Scientist: The target is an OmpA family protein from Burkholderiales, possibly just one domain of it.

Target sequence: MNTRITLAALVLLATPWLAQAQTVMVYGEGQQPTAQEVADILFRGASEATKLRGQAPINGRSPFALLEQTPTKNPTEASAVSVPVPFDFDSATLNPKARQQLDVIAEGIRLTEGTVKVVVEGHTDAKGSVHYNESLSLRRASAVRNYLVNVKKIPVTQLGVEGKGPHKLLDKSDPYNGSNRRVQFRAG

Starting minibinder sequence: MLEFFERFLRLYGFSDEIINDIMNDMYRMIRDDEANGFDNFDFDFYLFDFLNLFFYYYRRYFR

Computed backbone of the complex, before any changes:
Amino acid sequence: MNTRITLAALVLLATPWLAQAQTVMVYGEGQQPTAQEVADILFRGASEATKLRGQAPINGRSPFALLEQTPTKNPTEASAVSVPVPFDFDSATLNPKARQQLDVIAEGIRLTEGTVKVVVEGHTDAKGSVHYNESLSLRRASAVRNYLVNVKKIPVTQLGVEGKGPHKLLDKSDPYNGSNRRVQFRAG
Amino acid sequence: MLEFFERFLRLYGFSDEIINDIMNDMYRMIRDDEANGFDNFDFDFYLFDFLNLFFYYYRRYFR
């Protein structure tokens, strides 16, 4: 009797919807998000963050920190936005192309009317030391946040920053792939 | 402003080596803003960057 109850509990714990991944909308080279797509993704992310916090405390960490990231090309599935913000080697300088992408992101953030706290995440590939990449990713996320505040006039209190270094690779099969060098935007 | 952040780190017990690493990251962020043409260098603006660096280094060296 007890053994049958234990086996049923193990089967229920193995259901795939209990291991939800964070779905990341990935914009490739030559692709541009729309402001409405960004806003819809951020609203969805805020809803998911609320559900995750209701399940268990994360002790000050992002409710997404334990989730695998799954790329998608369908924005209606996503709760985070990934853009390949171009940076020169060892640089956090925002060229005109990067600024054009960030202008659209800013309009998307504005469409949330201040109701979504947005975290800017910097990501690197695995080339170089972990510490170097964690520092560089934080510098890049900070430069993006500072553009959004100084140029796009988004309140600094609505924006967070995280440097993820190489710890959340988008392309795990090739850790050195340039697709891992990106900036992500999610609800906090 | 940077002198305040440095004194805070010393009061918290960070070694000179770690303080130098944190302060160099702060300098790089300020230089990044200058290179980007941003003109906001006040204490409140960089406090968020400082706190992110503080907690990153704290978790790495005091955990």

Colleague: Every structure and binding outcome here is a prediction from modelled complexes, not a measurement.

Scientist: Does Asn52 to Asp, in the binder's third helix, weaken or strengthen its grip?

Colleague: It strengthens the predicted grip, and this becomes the template for further edits. Asn52 rested against the target's Leu138 and hydrogen-bonded to the Val161 backbone. Asp rests against Val161, hydrogen-bonds to the target's Ser142 and forms a salt bridge with its Arg145. A negative charge likely suits this spot beside an arginine.

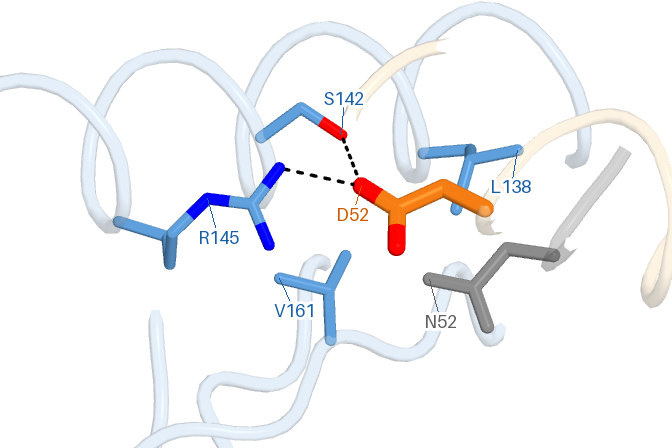
Asn52 to Asp near Leu138, Ser142, Arg145 and Val161, with the old side chain gray, the new one orange and target residues blue. Here and below, any dashes link polar atoms that lie close in one sampled model; the description keeps to bonds found in a majority of the models.

Scientist: Is a variant with Asn36 to Asp, Asp49 to Ser and Leu53 to Ile stronger or weaker than the template?

Colleague: Weaker, as modelled. Asn36, in the second helix, hydrogen-bonds to the target's backbone at Ala92 and Leu94. Asp gains a salt bridge with the target's Arg99 but loses the Ala92 bond. Ser49 gives up a bridge to the target's Arg145, while Ile53, like Leu, only grazes its Leu138. No edit can be blamed individually.

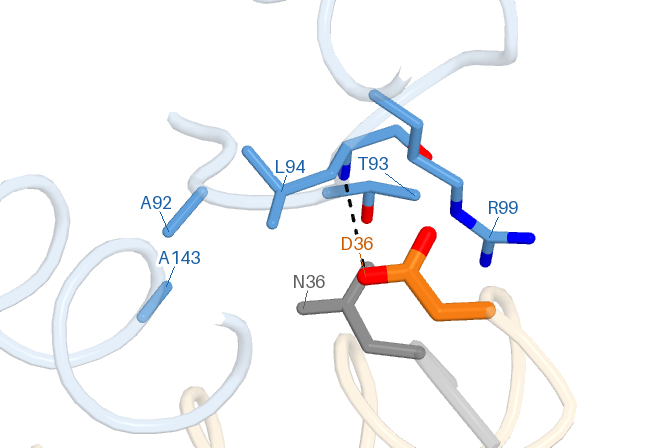
Asn36 to Asp beside the target's Ala92, Thr93, Leu94 and Arg99.

Scientist: What do Asn36 to Leu and Phe45 to Asn do to binding?

Colleague: They weaken predicted binding. Leu36 has no polar group to reach the target's backbone and only brushes that loop. In the third helix, Phe45 lay against the target's Asn146 and Asn150, and Asn trades that packing for a hydrogen bond to Asn150.

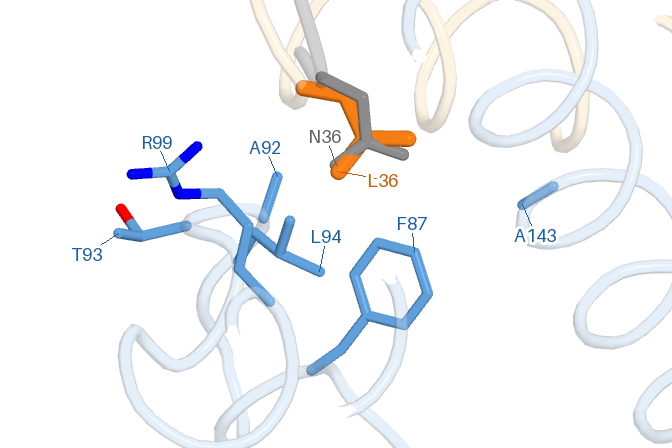
Asn36 to Leu near the target's Phe87, Ala92, Thr93 and Leu94.

Scientist: Do Asp32 to Thr and Arg60 to Tyr loosen or tighten the grip?

Colleague: They loosen it in the prediction. Thr32 still sits against the target's Ala92, but the salt bridge to its Arg139 goes. Tyr60 likewise drops a bridge to the target's Glu134. The binder's Asp25 picks up Arg139, apparently without making up the difference.

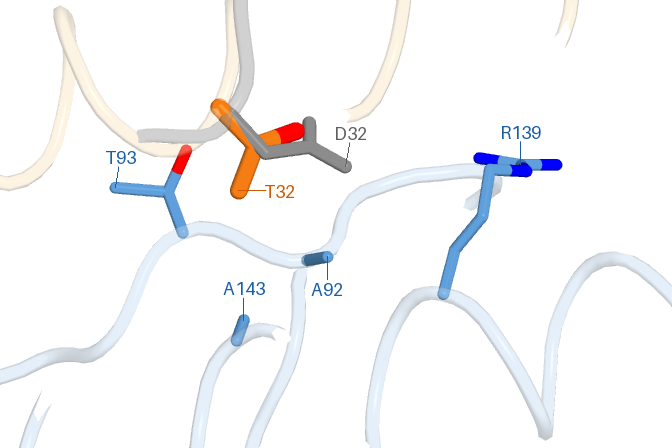
Asp32 to Thr near the target's Ala92, Thr93 and Arg139.

Scientist: With Asp32 to Pro, Asp49 to Glu and Tyr56 to Arg, is the binder stronger or weaker?

Colleague: Far weaker by prediction, with no reliable placement on the target. Proline may disrupt the second helix, and Glu49 lengthens an acid already paired with the target's Arg145. Arg56 removes a ring that lay against the target's His131, Glu134 and Leu138. Any of these could contribute.

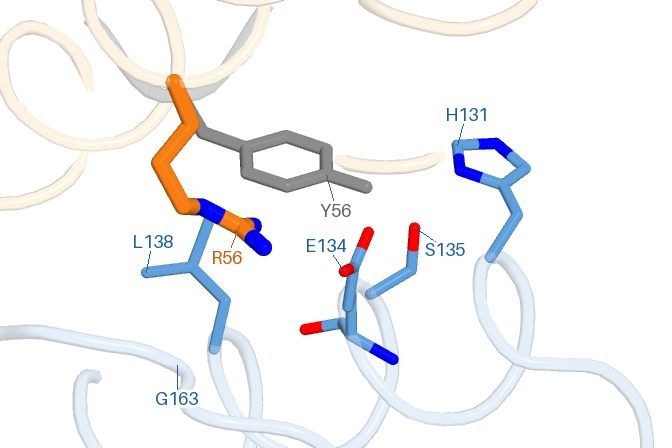
Tyr56 to Arg, overlaid on the earlier pose, near the target's His131, Glu134 and Leu138.

Scientist: What does Arg28 to Glu, in the second helix, do to binding?

Colleague: It weakens computed binding. Arg28 lies against the target's Arg139, positive beside positive, and Glu turns that into a salt bridge. That looks favorable, so the contacts don't explain the result.

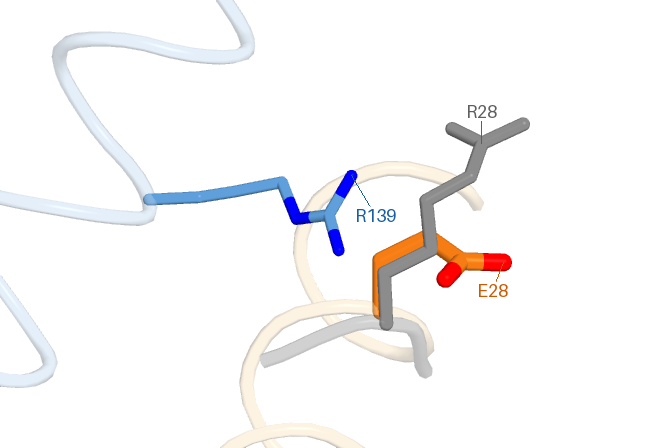
Arg28 to Glu beside the target's Arg139.

Scientist: Do Met29 to Gln, Asp52 to Ile and Arg60 to Tyr weaken or strengthen the grip?

Colleague: They sharply weaken the predicted grip, and the binding position becomes uncertain. Gln29 puts a polar group where Met nestled against the target's Leu138 and Arg139. Ile52 cannot bond to its Ser142 or Arg145, and Tyr60 has no charge for its Glu134. The effects can't be separated.

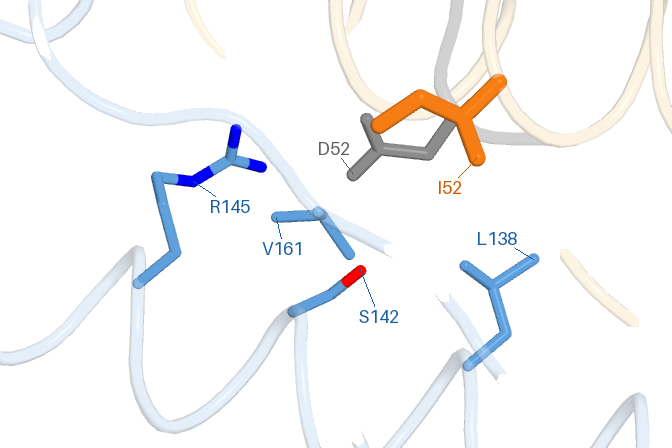
Asp52 to Ile near the target's Leu138, Ser142, Arg145 and Val161.

Scientist: Is Asn36 to Leu on its own stronger or weaker than the template?

Colleague: Far weaker, the model suggests, with no dependable complex. Asparagine's amide can both donate and accept hydrogen bonds, and losing its hold on the target's Ala92 and Leu94 backbone is the likely cause. Why Leu36 fared less badly alongside Asn45 is unclear.

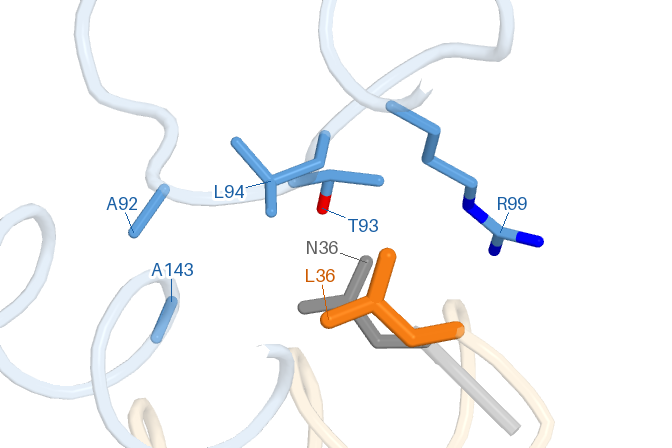
Asn36 to Leu beside the target's Ala92, Thr93, Leu94 and Arg99.

Scientist: What do Met29 to Phe, Phe48 to Leu and Tyr56 to Arg do?

Colleague: They reduce predicted binding. Phe29 keeps Met's contacts and adds the target's Ser142, but the smaller Leu48 no longer reaches its Val156. Arg56 bridges to the target's Glu134 and bonds to its Gly163 backbone, giving up the ring's broad packing. The binder's Asp52 also loses its Ser142 bond. The new contacts seem not to repay the losses.

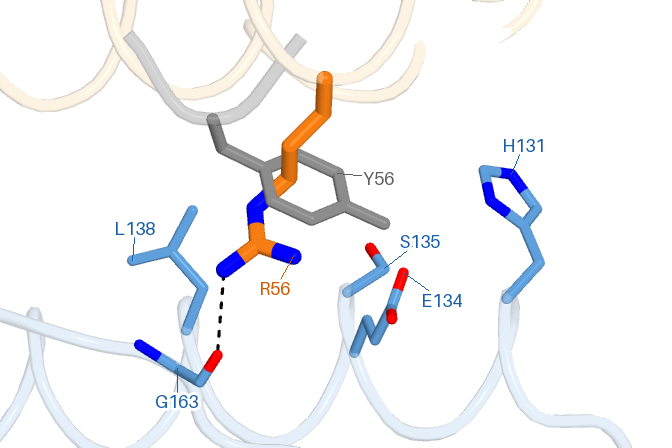
Tyr56 to Arg near the target's His131, Glu134, Leu138 and Gly163.

Scientist: Do Asp32 to Glu, Phe38 to Trp and Arg63 to Tyr loosen or tighten the grip?

Colleague: They loosen the modelled grip greatly, leaving no trustworthy arrangement. Glu32 keeps the charge facing the target's Arg139 but is longer. Trp38 enlarges a loop residue lying against the target's Asn146 and Tyr147, so crowding is possible. Arg63, at the binder's tip, had no target partner.

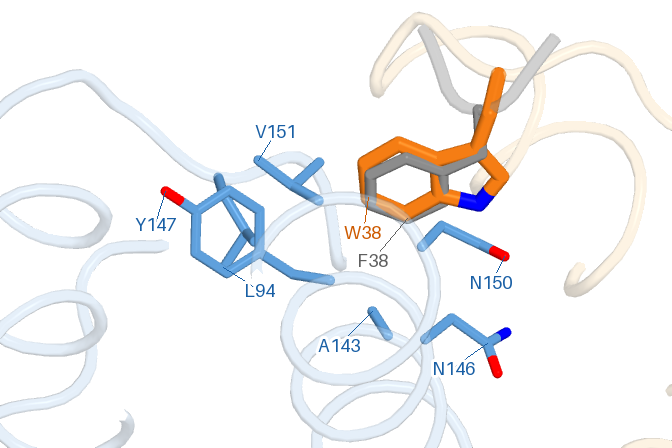
Phe38 to Trp near the target's Asn146, Tyr147, Asn150 and Val151.

Scientist: Is the Asn36 to Gln variant a stronger or weaker binder?

Colleague: It is predicted to be much weaker, and it finds no convincing fit. Gln offers the same amide one carbon farther out. This suggests that bonding to the target's Ala92 and Leu94 backbone depends on reach as well as chemistry.

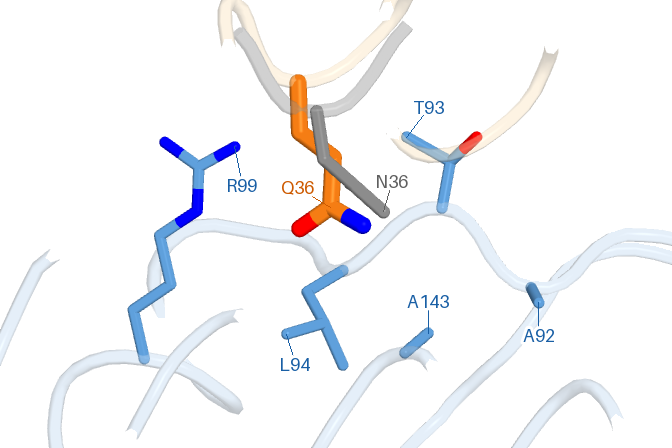
Asn36 to Gln beside the target's Ala92, Thr93, Leu94 and Arg99.

Scientist: What happens to binding with Asp32 to Trp and Phe38 to Tyr?

Colleague: Predicted binding falls steeply, and the docking is unresolved. Trp32 replaces a small acid by the target's Ala92 and Arg139 with a bulky neutral ring. Tyr38 adds a hydroxyl to the ring against its Asn146 and Tyr147. Either might lack room.

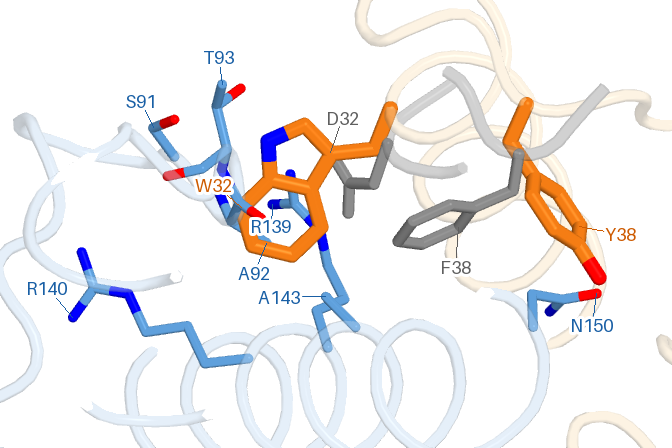
Phe38 to Tyr and Asp32 to Trp, overlaid on the earlier pose, near the target's Ala92, Arg139 and Asn150.

Scientist: Do Arg28 to Trp, Asp33 to Leu and Tyr57 to Gln weaken or strengthen the grip?

Colleague: They weaken it greatly in the model, which cannot place the binder with confidence. Trp28 brings bulk beside the target's Arg139, Leu33 cannot keep Asp's hydrogen bond to its Asn146, and Gln57 removes a ring from its His131. The cause could lie with any of them.

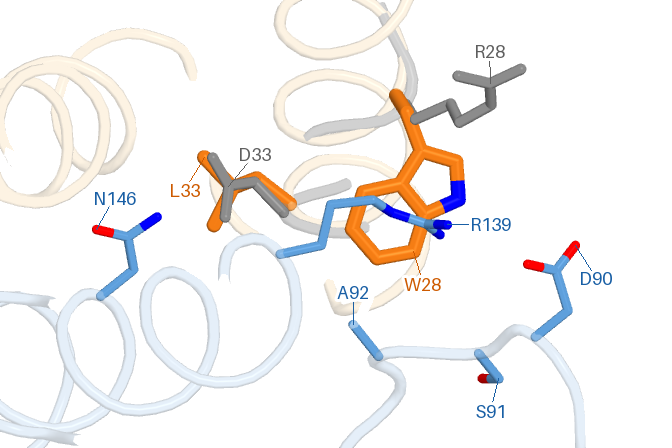
Arg28 to Trp and Asp33 to Leu, overlaid on the earlier pose, near the target's Asp90, Arg139 and Asn146.

Scientist: With Asp25 to Glu and Leu53 to Asp, is it stronger or weaker than the template?

Colleague: Far weaker, as computed, with no clear binding position. Asp25 only skimmed the target's Ser135, and Leu53 its Leu138, so lost contacts explain little. A charge at 53 may sit poorly beside that hydrophobic residue or unsettle the binder's own packing.

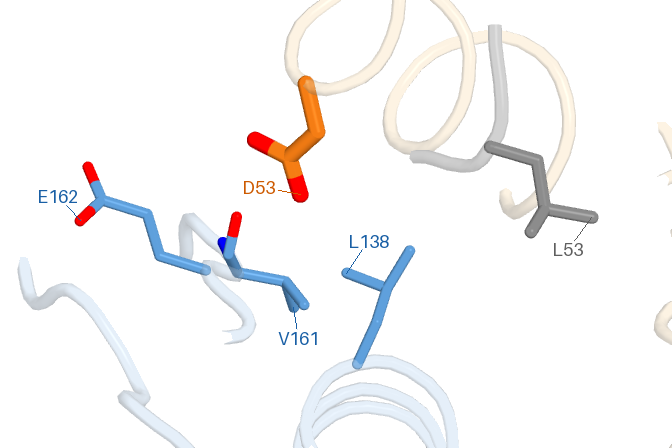
Leu53 to Asp, overlaid on the earlier pose, near the target's Leu138, Val161 and Glu162.

Scientist: What do Asp25 to Met and Asp32 to Ile do to binding?

Colleague: They weaken predicted binding, and the binder docks differently. Met25 now lies against the target's Lys127 and Tyr132, while Ile32 meets its Phe87, Arg139 and Arg140 without the former salt bridge. Swapping these acids for hydrophobic side chains may remove what steers the second helix into place.

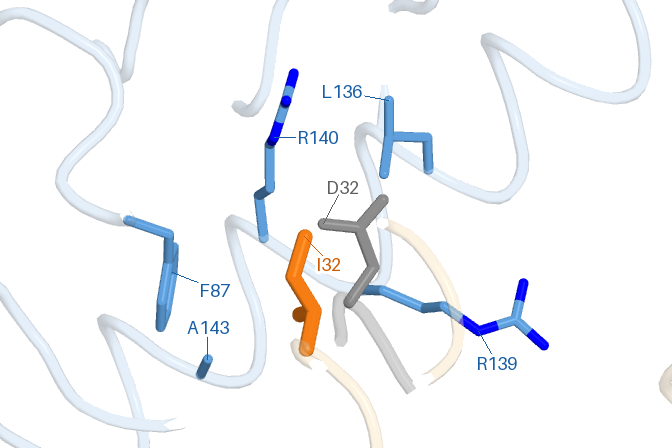
Asp32 to Ile, with the old binder overlaid on the new pose, near the target's Phe87, Arg139 and Arg140.

Scientist: Do Arg28 to Phe, Ala35 to Arg and Leu53 to Asp loosen or tighten the grip?

Colleague: They loosen the expected grip severely, and no credible complex emerges. Phe28 sets a ring by the target's Arg139, and Arg35 puts a long charged chain where Ala just met its Thr93. Asp53 again accompanies a large drop, which makes it suspect without isolating it.

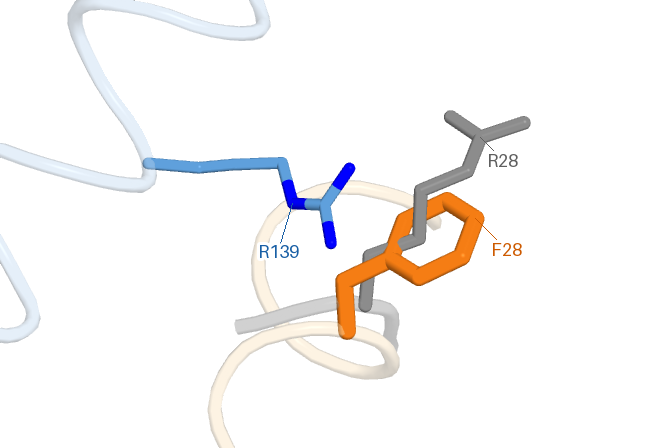
Arg28 to Phe, overlaid on the earlier pose, beside the target's Arg139.

Scientist: Is the variant with Phe45 to Leu and Asp49 to Asn stronger or weaker?

Colleague: Stronger by prediction, so both edits enter the template. Leu45 still rests on the target's Asn146, though it loses Asn150 here. Asn49 keeps the hydrogen bond to Asn146 and gives up the bridge to the target's Arg145. The contacts don't account for the gain, although with the binder's Asp52 already serving Arg145, a second acid may be unnecessary.

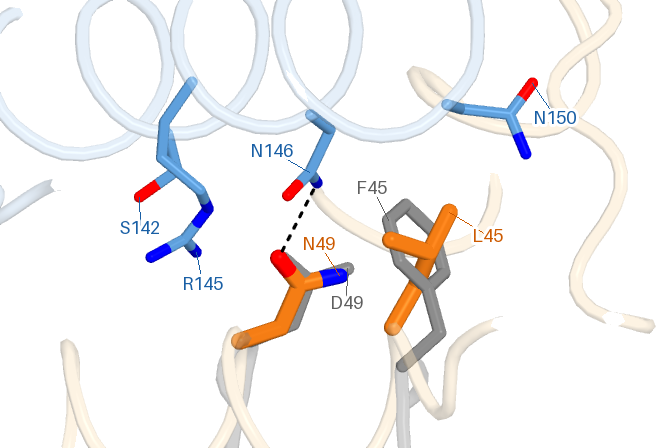
Asp49 to Asn and Phe45 to Leu near the target's Ser142, Arg145, Asn146 and Asn150.

Scientist: What do Asp21 to Glu, Phe38 to Val and Arg60 to Tyr do to binding?

Colleague: They strengthen predicted binding, and all are kept. Asp21 had no lasting target contact, whereas the longer Glu hydrogen-bonds to the target's His131. Val38 stays against its Asn146 and Asn150 but leaves Tyr147 and Val151. Tyr60 rests on His131 without Arg's bridge to Glu134.

Elsewhere, the binder's Asp25 takes over from Asp32 in bridging to the target's Arg139, and its Arg28 pairs with the target's Asp90. Tyr60 also appeared in weaker variants, and no single edit can claim the credit.

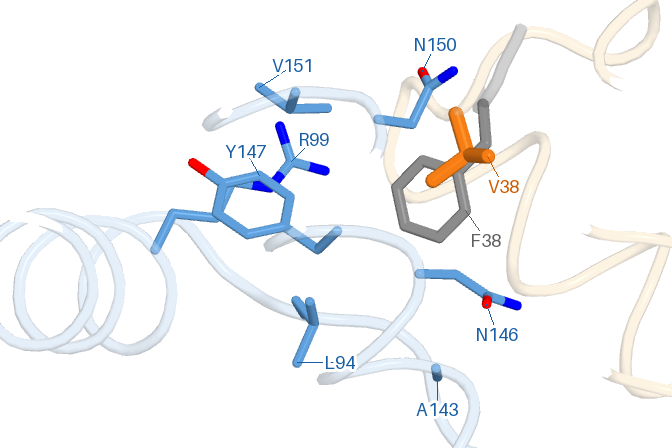
Phe38 to Val near the target's Asn146, Tyr147, Asn150 and Val151.

Scientist: Which design is best overall?

Colleague: That last one, predicted to bind far better than the start, with a confidently modelled interface. It carries Glu21, Val38, Leu45, Asn49, Asp52 and Tyr60.

Final sequence: MLEFFERFLRLYGFSDEIINEIMNDMYRMIRDDEANGVDNFDFDLYLFNFLDLFFYYYRYYFR

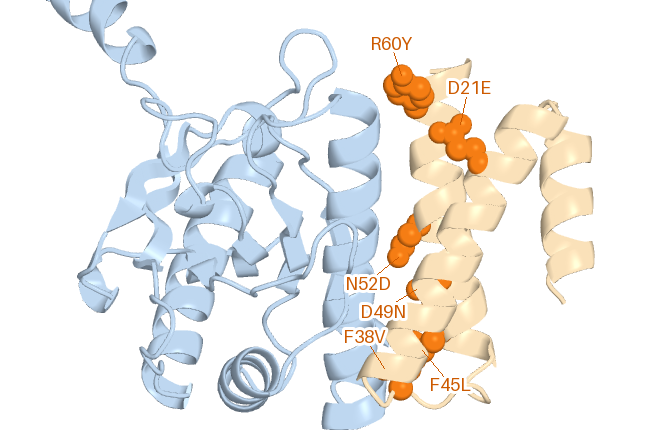
The final complex, with the target pale blue, the binder pale orange and side chains that differ from the start as orange spheres.

Scientist: What does this target want from a binder?

Colleague: The predictions favor precisely placed polar side chains. The clearest cases are Asn at binder position 36, for the target's Ala92 and Leu94 backbone, and Asp at 52, for its Ser142 and Arg145. The best design also uses acids at 25 and 32 near the target's Arg139 and Ala92, Arg28 for its Asp90, and Asp33 and Asn49 for its Asn146.

Around these, the favored binder has modest hydrophobic residues at 38 and 45 against the target's Asn146 and Asn150, Met29 on its Arg139 and Phe48 on its Val156. Tyrosines at 56, 57 and 60, along with Glu21, surround the target's His131.

The predictions argue against Leu or Gln at binder position 36 and Glu at 28. On weaker evidence from combined edits, they also disfavor replacing Asp32 or Tyr56, enlarging 38 or putting an acid at 53. An added salt bridge is no guarantee of better predicted binding.